Designing a minibinder against NifQ

The target is NifQ from Burkholderiaceae, a molybdenum-binding protein involved in nitrogen fixation. The sequence used here may cover just one domain.

Target sequence: MTKMNFHSTLMRHAVDDDDCTVLTLAGAISSTLEEGNVHGLPIIGLDANETRWLLAHWFPGAEYALSLELNREANAPDPMYYDEVEELVALLEAHADPSAGTPIEVRCVSHALACGCLKDKHLWQNLRLPSRAALLEVLRYWFPMLAEKNVHGMKWKKFLYKQLCERDALYVCRAPSCSVCPSFGDCFGPE

The starting binder has 87 residues in three helices: DRERVRRILQRLREQVRRILEAVRRDPARFNEKMRRKMKKLVIALRYMKFYVEDVGGDDELREMVDEAMDMLREINELLREYERRRR

This is the structural model for those sequences.
């Protein structure tokens, strides 16, 4: 693993180093780069062109400063993580405020948030944000209708996976909350 | 209620175990139907993981979640290795 400080390098190139969206993107990208598990692309689900766009838009010059290759991986995407990211991104994009930004901006932010959900700590910690309040600011700006649904301040990863369960009518998510439980078999089908 | 949660986790763990056994035997048989089922299991287990963590203090439920998650990771490793060999 290299000793380069990826986070500080990204932030030196940030268009606005106080912007919670910029902090979120820097946290997601630097976390992946530091783990050394990158197959050429730091955010699962974004291709090289989208990643270049992201860097040019929020961190101009960072691609060169970090000596990023951004080449296609020889390996196929990990089916489990790609599917999980895809579901989280679909949830987020369905709740995007159309006035918050362009579709490519929403896509970049959604994928960064989804990547943060795959890690073990609280979402704001995985994204290297200074606080839970900073994460709430990002969610309120980009996905206000979704942020409004978390009225009781549930931890964000738990909330997001609860939304996915309820969207897909997975009855397992209702049972722990004392809702009426239909047959368990209906959640998973006969397959 | 704890007993209902335990039964849910037991069923989720068994479903994951069945997929793991099938993939161990022959990863080429992992089809779109199994992929869709595994996607639902991953989502359900992630939610259950966070639910059990919030409740806290129940080592048995935590162990059931951990075991199921470990089996999911093994399935992922086997499928990744299979795809690598095919190229």
């Amino acid at each position: 693993m290299t000793k380069m400080n990826f986070h500080s390098t990204l932030m030196r190139h940030a268009v606005d180093d106080d912007d919670c969206t910029v902090l979120t993107l820097a946290g997601a990208i630097s976390s992946t780069l530091e783990e050394g598990n990158v197959h050429g692309l730091p955010i699962i689900g974004l291709d090289a062109n989208e990643t270049r766009w992201l860097l040019a838009h929020w961190f101009p010059g960072a691609e060169y400063a970090l000596s990023l290759e951004l080449n296609r991986e020889a390996n196929a995407p990990d089916p489990m993580y790609y599917d999980e990211v895809e579901e989280l991104v679909a949830l987020l994009e369905a709740h995007a405020d159309p006035s918050a930004g362009t579709p490519i901006e929403v896509r970049c932010v959604s994928h960064a948030l989804a990547c943060g959900c795959l890690k073990d700590k609280h979402l704001w910690q995985n994204l290297r944000l200074p606080s839970r309040a900073a994460l709430l600011e990002v969610l309120r700006y980009w996905f206000p209708m979704l942020a409004e649904k978390n009225v009781h301040g549930m931890k964000w990863k738990k909330f997001l996976y609860k939304q996915l369960c309820e969207r897909d009518a997975l009855y397992v998510c209702r049972a722990p909350s004392c809702s009426v439980c239909p047959s368990f078999g209906d959640c998973f089908g006969p397959e | 209620d704890r007993e209902r949660v335990r039964r849910i986790l037991q069923r989720l763990r068994e479903q994951v175990r069945r997929i793991l056994e099938a993939v161990r035997r022959d990863p080429a048989r992992f089809n779109e139907k199994m992929r869709r089922k595994m996607k639902k299991l991953v989502i359900a287990l992630r939610y259950m993981k966070f639910y059990v963590e919030d409740v806290g203090g129940d080592d048995e439920l935590r162990e059931m979640v951990d075991e199921a998650m470990d089996m999911l990771r093994e399935i992922n490793e086997l499928l990744r290795e299979y795809e690598r060999r095919r190229r």

The site on NifQ includes an acidic stretch from Asp78 to Glu87, a lysine-rich stretch from Lys155 to Lys162, and nonpolar residues such as Leu170, Val172 and Phe188. The binder's second helix makes most of the starting contacts. All structures and outcomes here are computed predictions, not laboratory measurements. Each variant is built on the running best and compared with it, and changes are always in the binder.

The first variant, Arg11Trp with Arg84Tyr, is predicted to be harmless, with no clear benefit. In helix 1, Arg11 lies against the target's Phe184, while tryptophan meets Phe188 instead. Position 84, in helix 3, has no consistent target contact either way. Trading one aromatic neighbor for another seems to add little, and the starting design remains the running best.

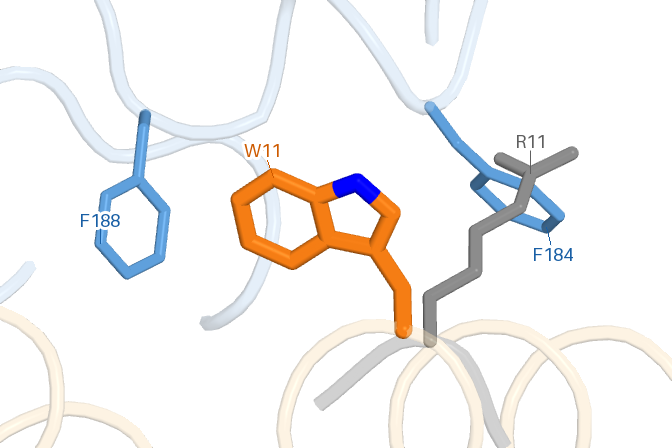
Arg11Trp with the target's Phe184 and Phe188, showing the old side chain in gray, the new one in orange and target residues in blue. Here and below, any dashes link polar atoms that lie close in one sampled model; the description keeps to bonds found in a majority of the models.

Arg35Lys with Arg46Asn is predicted to bind worse. Both positions are in helix 2. Lysine at 35 keeps the salt bridge to the target's Asp83. Asparagine at 46 still touches the target's Tyr161 but loses the bridge to Glu84, and the binder's Val42 comes away from the target's Met80 and Glu84. The missing charge at 46 is the likelier cause, though neither change is tested alone.

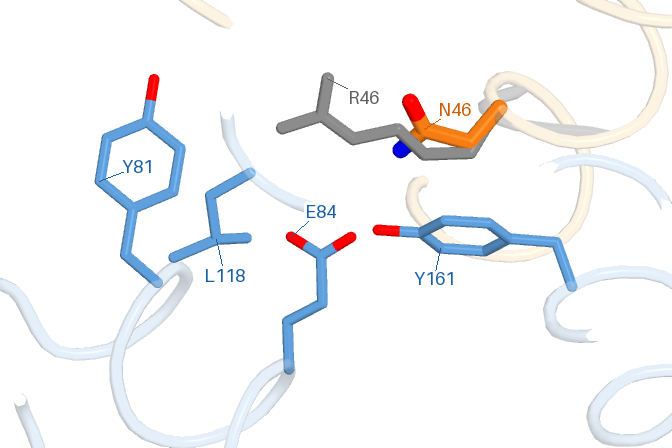
Arg46Asn with the target's Tyr81, Glu84, Leu118 and Tyr161.

The pairing of Met48Lys and Glu83Asp is computed to be unfavorable. Met48, in helix 2, rests on the target's Val172, whereas lysine only grazes it, and the binder settles differently. The binder's position 83, in helix 3, makes no lasting contact before or after. A charged side chain is probably a poor replacement for methionine beside valine.

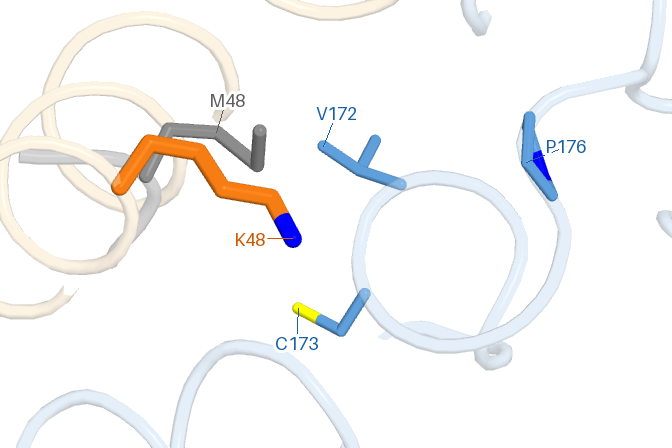
Met48Lys with the target's Val172, Cys173 and Pro176.

With Tyr47Gln and Arg80Leu, the binder is predicted to bind far worse. Tyr47, in helix 2, spans the target's Lys158, Tyr161, Lys162, Cys165 and Cys173. Glutamine lacks that broad ring and no longer reaches Lys158 or Cys173. In helix 3, position 80 trades a salt bridge with the target's Asp78 for contact with Pro79. The binder's Asp54 also loses its bridge to the target's Lys155. I suspect the lost ring most, but both changes could contribute.

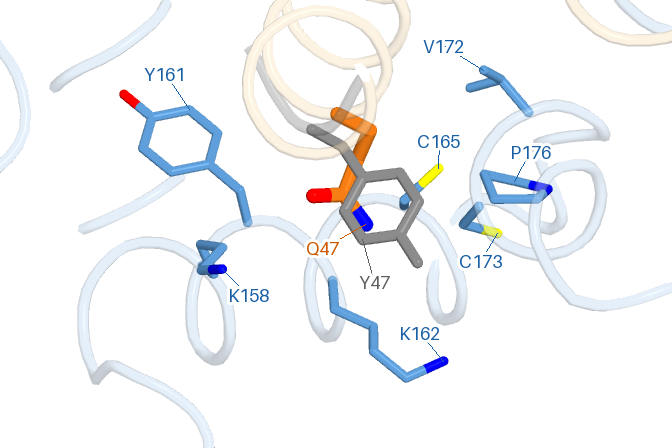
Tyr47Gln with the target's Lys158, Tyr161, Lys162, Cys165 and Cys173.

Arg46Lys on its own is predicted to bind better. Like arginine, lysine forms a salt bridge with the target's Glu84 and lies against Tyr161, although the binder sits somewhat differently. With such similar partners, the contacts do not explain the gain. Alongside the asparagine variant, it suggests that this spot wants a positive charge and that the slimmer lysine fits more easily. This becomes the running best.

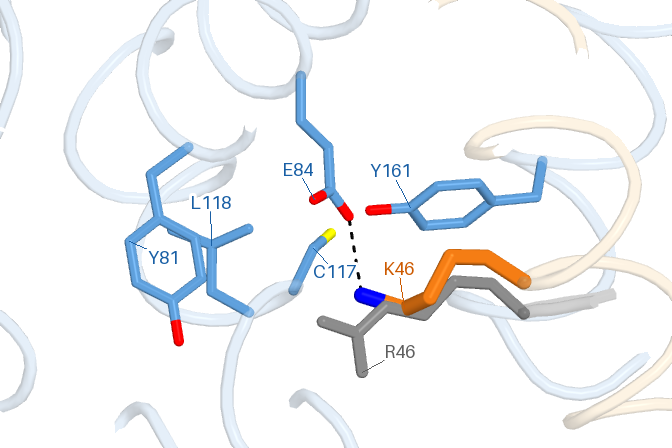
Arg46Lys with the target's Tyr81, Glu84, Leu118 and Tyr161.

Adding Arg11Asp and Arg80Met is computed to be favorable. In the running best, neither arginine holds a consistent target contact. Asp11 has none either, but the new methionine touches the target's Asp78. The binder repositions, bringing its Arg35, Ile43 and Ala44 against the target's Pro79, Leu170 and Val172 respectively, while Ile43 leaves Cys165. The benefit may come from this reseating, and it cannot be assigned to either change. Both are carried forward with Lys46 in the new running best.

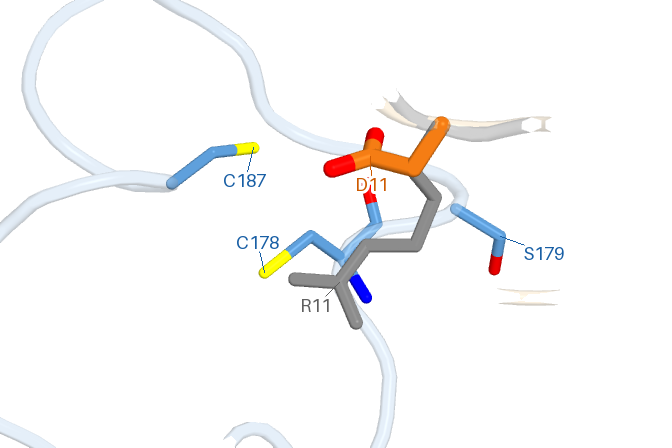
Arg11Asp with the target's Cys178, Ser179 and Cys187, the old binder being overlaid on the new pose.

Ile43Val is predicted to be harmful. Ile43, in the middle of helix 2, touches the target's Glu87, Leu164 and Leu170. Valine keeps the leucines and picks up Cys165 but loses Glu87, and the binder's Lys39 also lies less closely against Glu87. Valine is only one carbon smaller, so this spot appears sensitive to how fully it is filled.

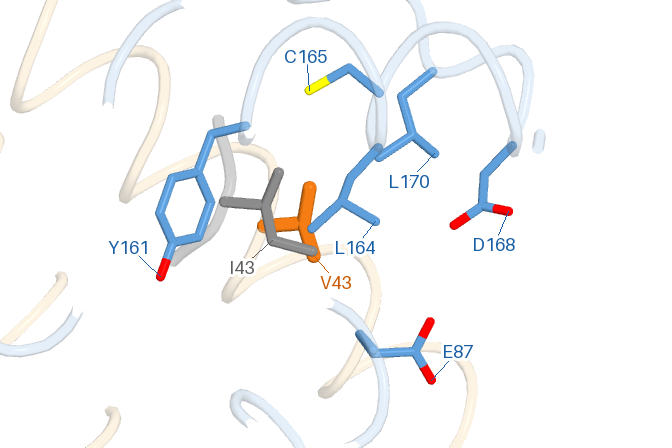
Ile43Val with the target's Glu87, Leu164, Cys165 and Leu170.

The combination of Lys37Gln and Tyr51Leu is computed to be strongly unfavorable. Both sit in helix 2. Lys37 has no regular partner, and glutamine merely brushes the target's Phe188. Tyr51 lies along the target's Lys158, while leucine makes only glancing contact with Lys158 and Val172. The binder's Phe50 also loses the target's Tyr161. An aromatic face suits the long carbon chain of lysine, which may be what leucine fails to supply.

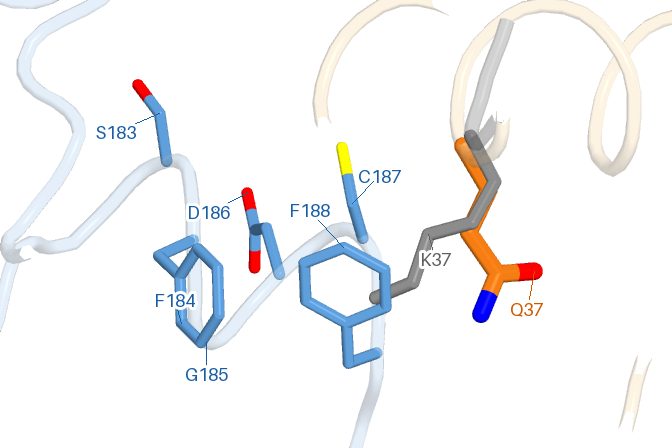
Lys37Gln with the target's residues from Ser183 to Phe188.

A variant carrying Met38His and Tyr51Leu is predicted to bind much worse. In helix 2, Met38 touches the target's Pro79, whereas histidine meets the target's Met80 instead. Leu51 again hardly reaches the target's Lys158, and the binder moves. Seeing large losses with two different companion changes points toward Tyr51Leu, without isolating it.

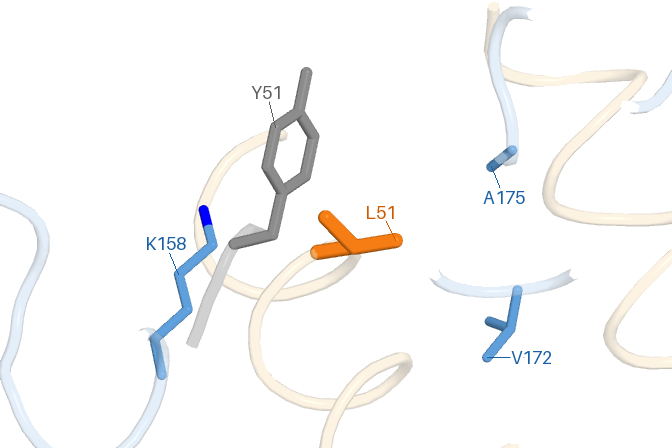
Tyr51Leu with the target's Lys158, Val172 and Ala175.

Arg35Gln is computed to be unfavorable. In the running best, Arg35 hydrogen bonds to the backbone of the target's Asp78, lies against Pro79 and forms a salt bridge with Asp83. The shorter, neutral glutamine keeps only a faint touch on Asp83. One helical turn away, the binder's Lys39 loses its bridge to the target's Glu87, so Arg35 may help hold this whole end of helix 2 in place.

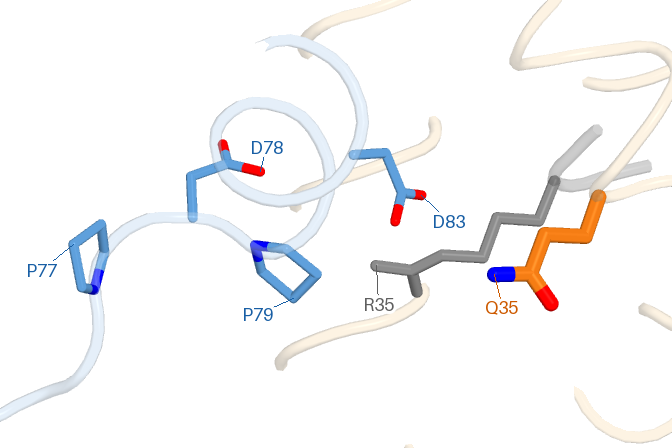
Arg35Gln with the target's Pro77, Asp78, Pro79 and Asp83.

Together, Glu14Gly and Met38His are predicted to be harmful. Position 14 makes no sustained target contact, although glycine could weaken helix 1. His38 again swaps the target's Pro79 for Met80. As in the earlier histidine variant, the binder's Arg35, Val42 and Ile43 lose their respective contacts with the target's Pro79, Glu84 and Leu170. That recurrence suggests a flexible, nonpolar methionine fits better here than a polar ring.

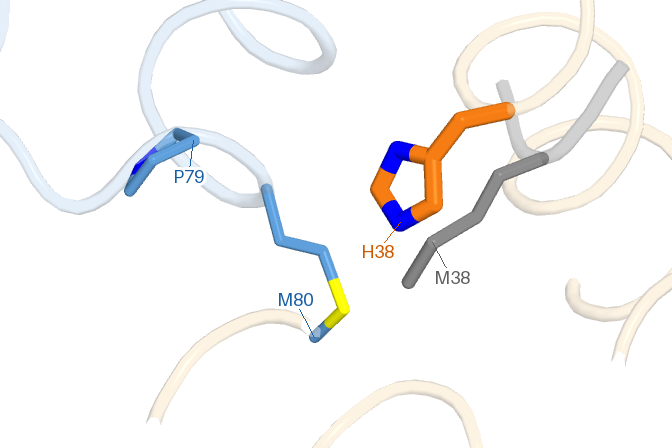
Met38His with the target's Pro79 and Met80.

Tyr47Arg with Phe50Asn is predicted to be very harmful. The original rings, both in helix 2, cover the target's Lys158 and Tyr161, with Phe50 also reaching Lys157 and Tyr47 extending to Lys162, Cys165, Val172 and Cys173. The variant cannot be placed reliably, so its new contacts are unknown. Removing both rings while adding positive charge near the target's lysines is a plausible cause.

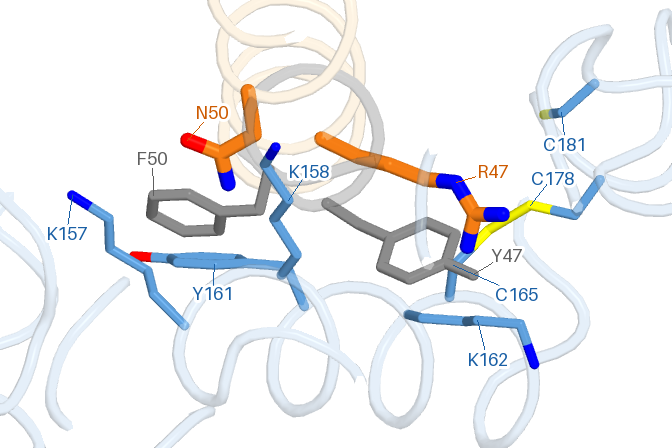
Tyr47Arg and Phe50Asn with the target's Lys157, Lys158, Tyr161, Lys162 and Cys165.

For Arg18Phe with Phe50Arg, the result is computed to be highly unfavorable. Position 18, in helix 1, has no stable target contact in either form. Arg50 still touches the target's Lys157 and Lys158, but it loses Tyr161 and puts its charge close to that of Lys157, and the binder shifts. Repulsion and the missing ring probably both matter, though an effect from position 18 cannot be excluded.

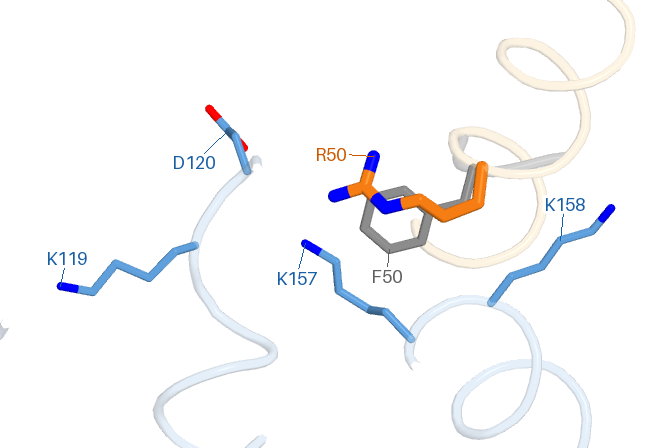
Phe50Arg with the target's Lys119, Asp120, Lys157 and Lys158, the old binder being overlaid on the new pose.

Leu72Trp is predicted to bind worse. Leu72, in helix 3, touches the target's Met80, and tryptophan keeps that contact while adding Tyr81. However, the binder reorients: its Ile8 and Ala44 leave the target's Val172, and its Val42 leaves Glu84. The extra bulk seems to gain a local contact at the expense of the wider fit.

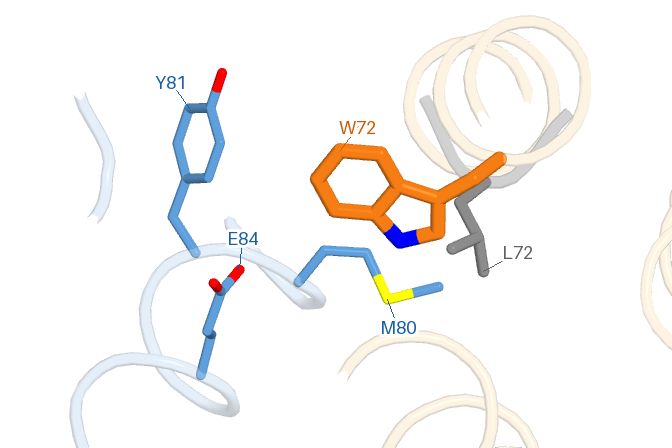
Leu72Trp with the target's Met80, Tyr81 and Glu84.

Combining Arg35Leu and Tyr51Trp is computed to be unfavorable. Leucine keeps none of arginine's contacts with the target's Asp78, Pro79 and Asp83, and the bridge from the binder's Lys39 to the target's Glu87 disappears again. Tryptophan only skims the target's Lys158, so a larger ring does not reproduce tyrosine's contact. Either change could account for the loss.

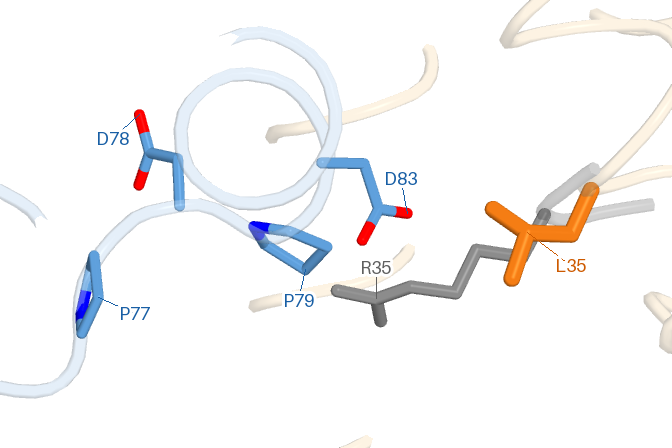
Arg35Leu with the target's Pro77, Asp78, Pro79 and Asp83.

Arg35Glu is predicted to bind far worse. Arginine's contacts vanish, a negative charge now sits near the target's Asp83, and the binder's Lys39 once more lets go of the target's Glu87. The drop is larger than with glutamine, which is similar in size but neutral, suggesting that repulsion adds to the cost of the lost salt bridge.

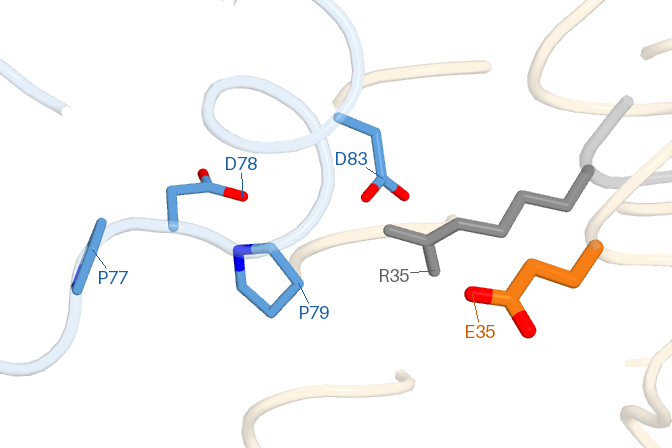
Arg35Glu with the target's Pro77, Asp78, Pro79 and Asp83.

The best design overall carries Arg11Asp, Arg46Lys and Arg80Met. It is predicted to bind far better than the start, and its interface is modelled with confidence.

Final sequence: DRERVRRILQDLREQVRRILEAVRRDPARFNEKMRRKMKKLVIALKYMKFYVEDVGGDDELREMVDEAMDMLREINELLMEYERRRR

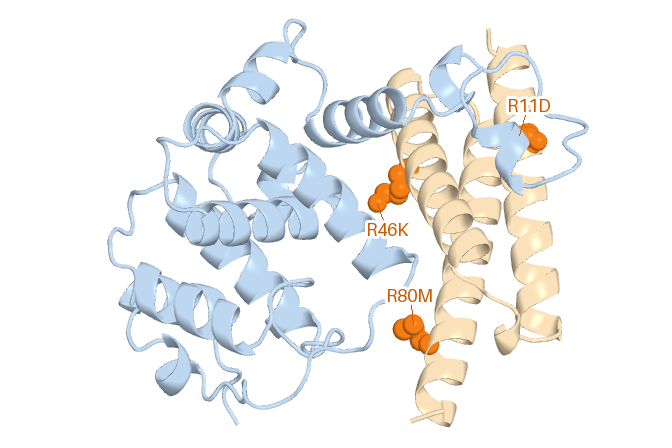
The final complex, with the target in pale blue, the binder in pale orange and side chains that differ from the start as orange spheres.

Against this target, the predictions favor a second helix that matches each part of the site. Facing the target's acidic stretch, it needs positive side chains: Arg35 for Asp83 and the Asp78 backbone, Lys39 for Glu87, and Lys46 for Glu84. In the final model, Lys46 also hydrogen bonds to the target's Tyr161. Facing the target's lysines, the predictions favor the aromatic Tyr47, Phe50 and Tyr51, with the binder's Asp54 bridging to the target's Lys155 and Lys158. The binder's Met38, Ile43, Met48 and Leu72 supply nonpolar contacts of a suitable size, though the evidence for the methionines and the rings comes from paired changes.

The predictions argue against removing or reversing the charge at the binder's position 35, replacing its interface rings with smaller or positive side chains, putting a charge beside the target's Val172, shrinking Ile43, or enlarging Leu72 to tryptophan.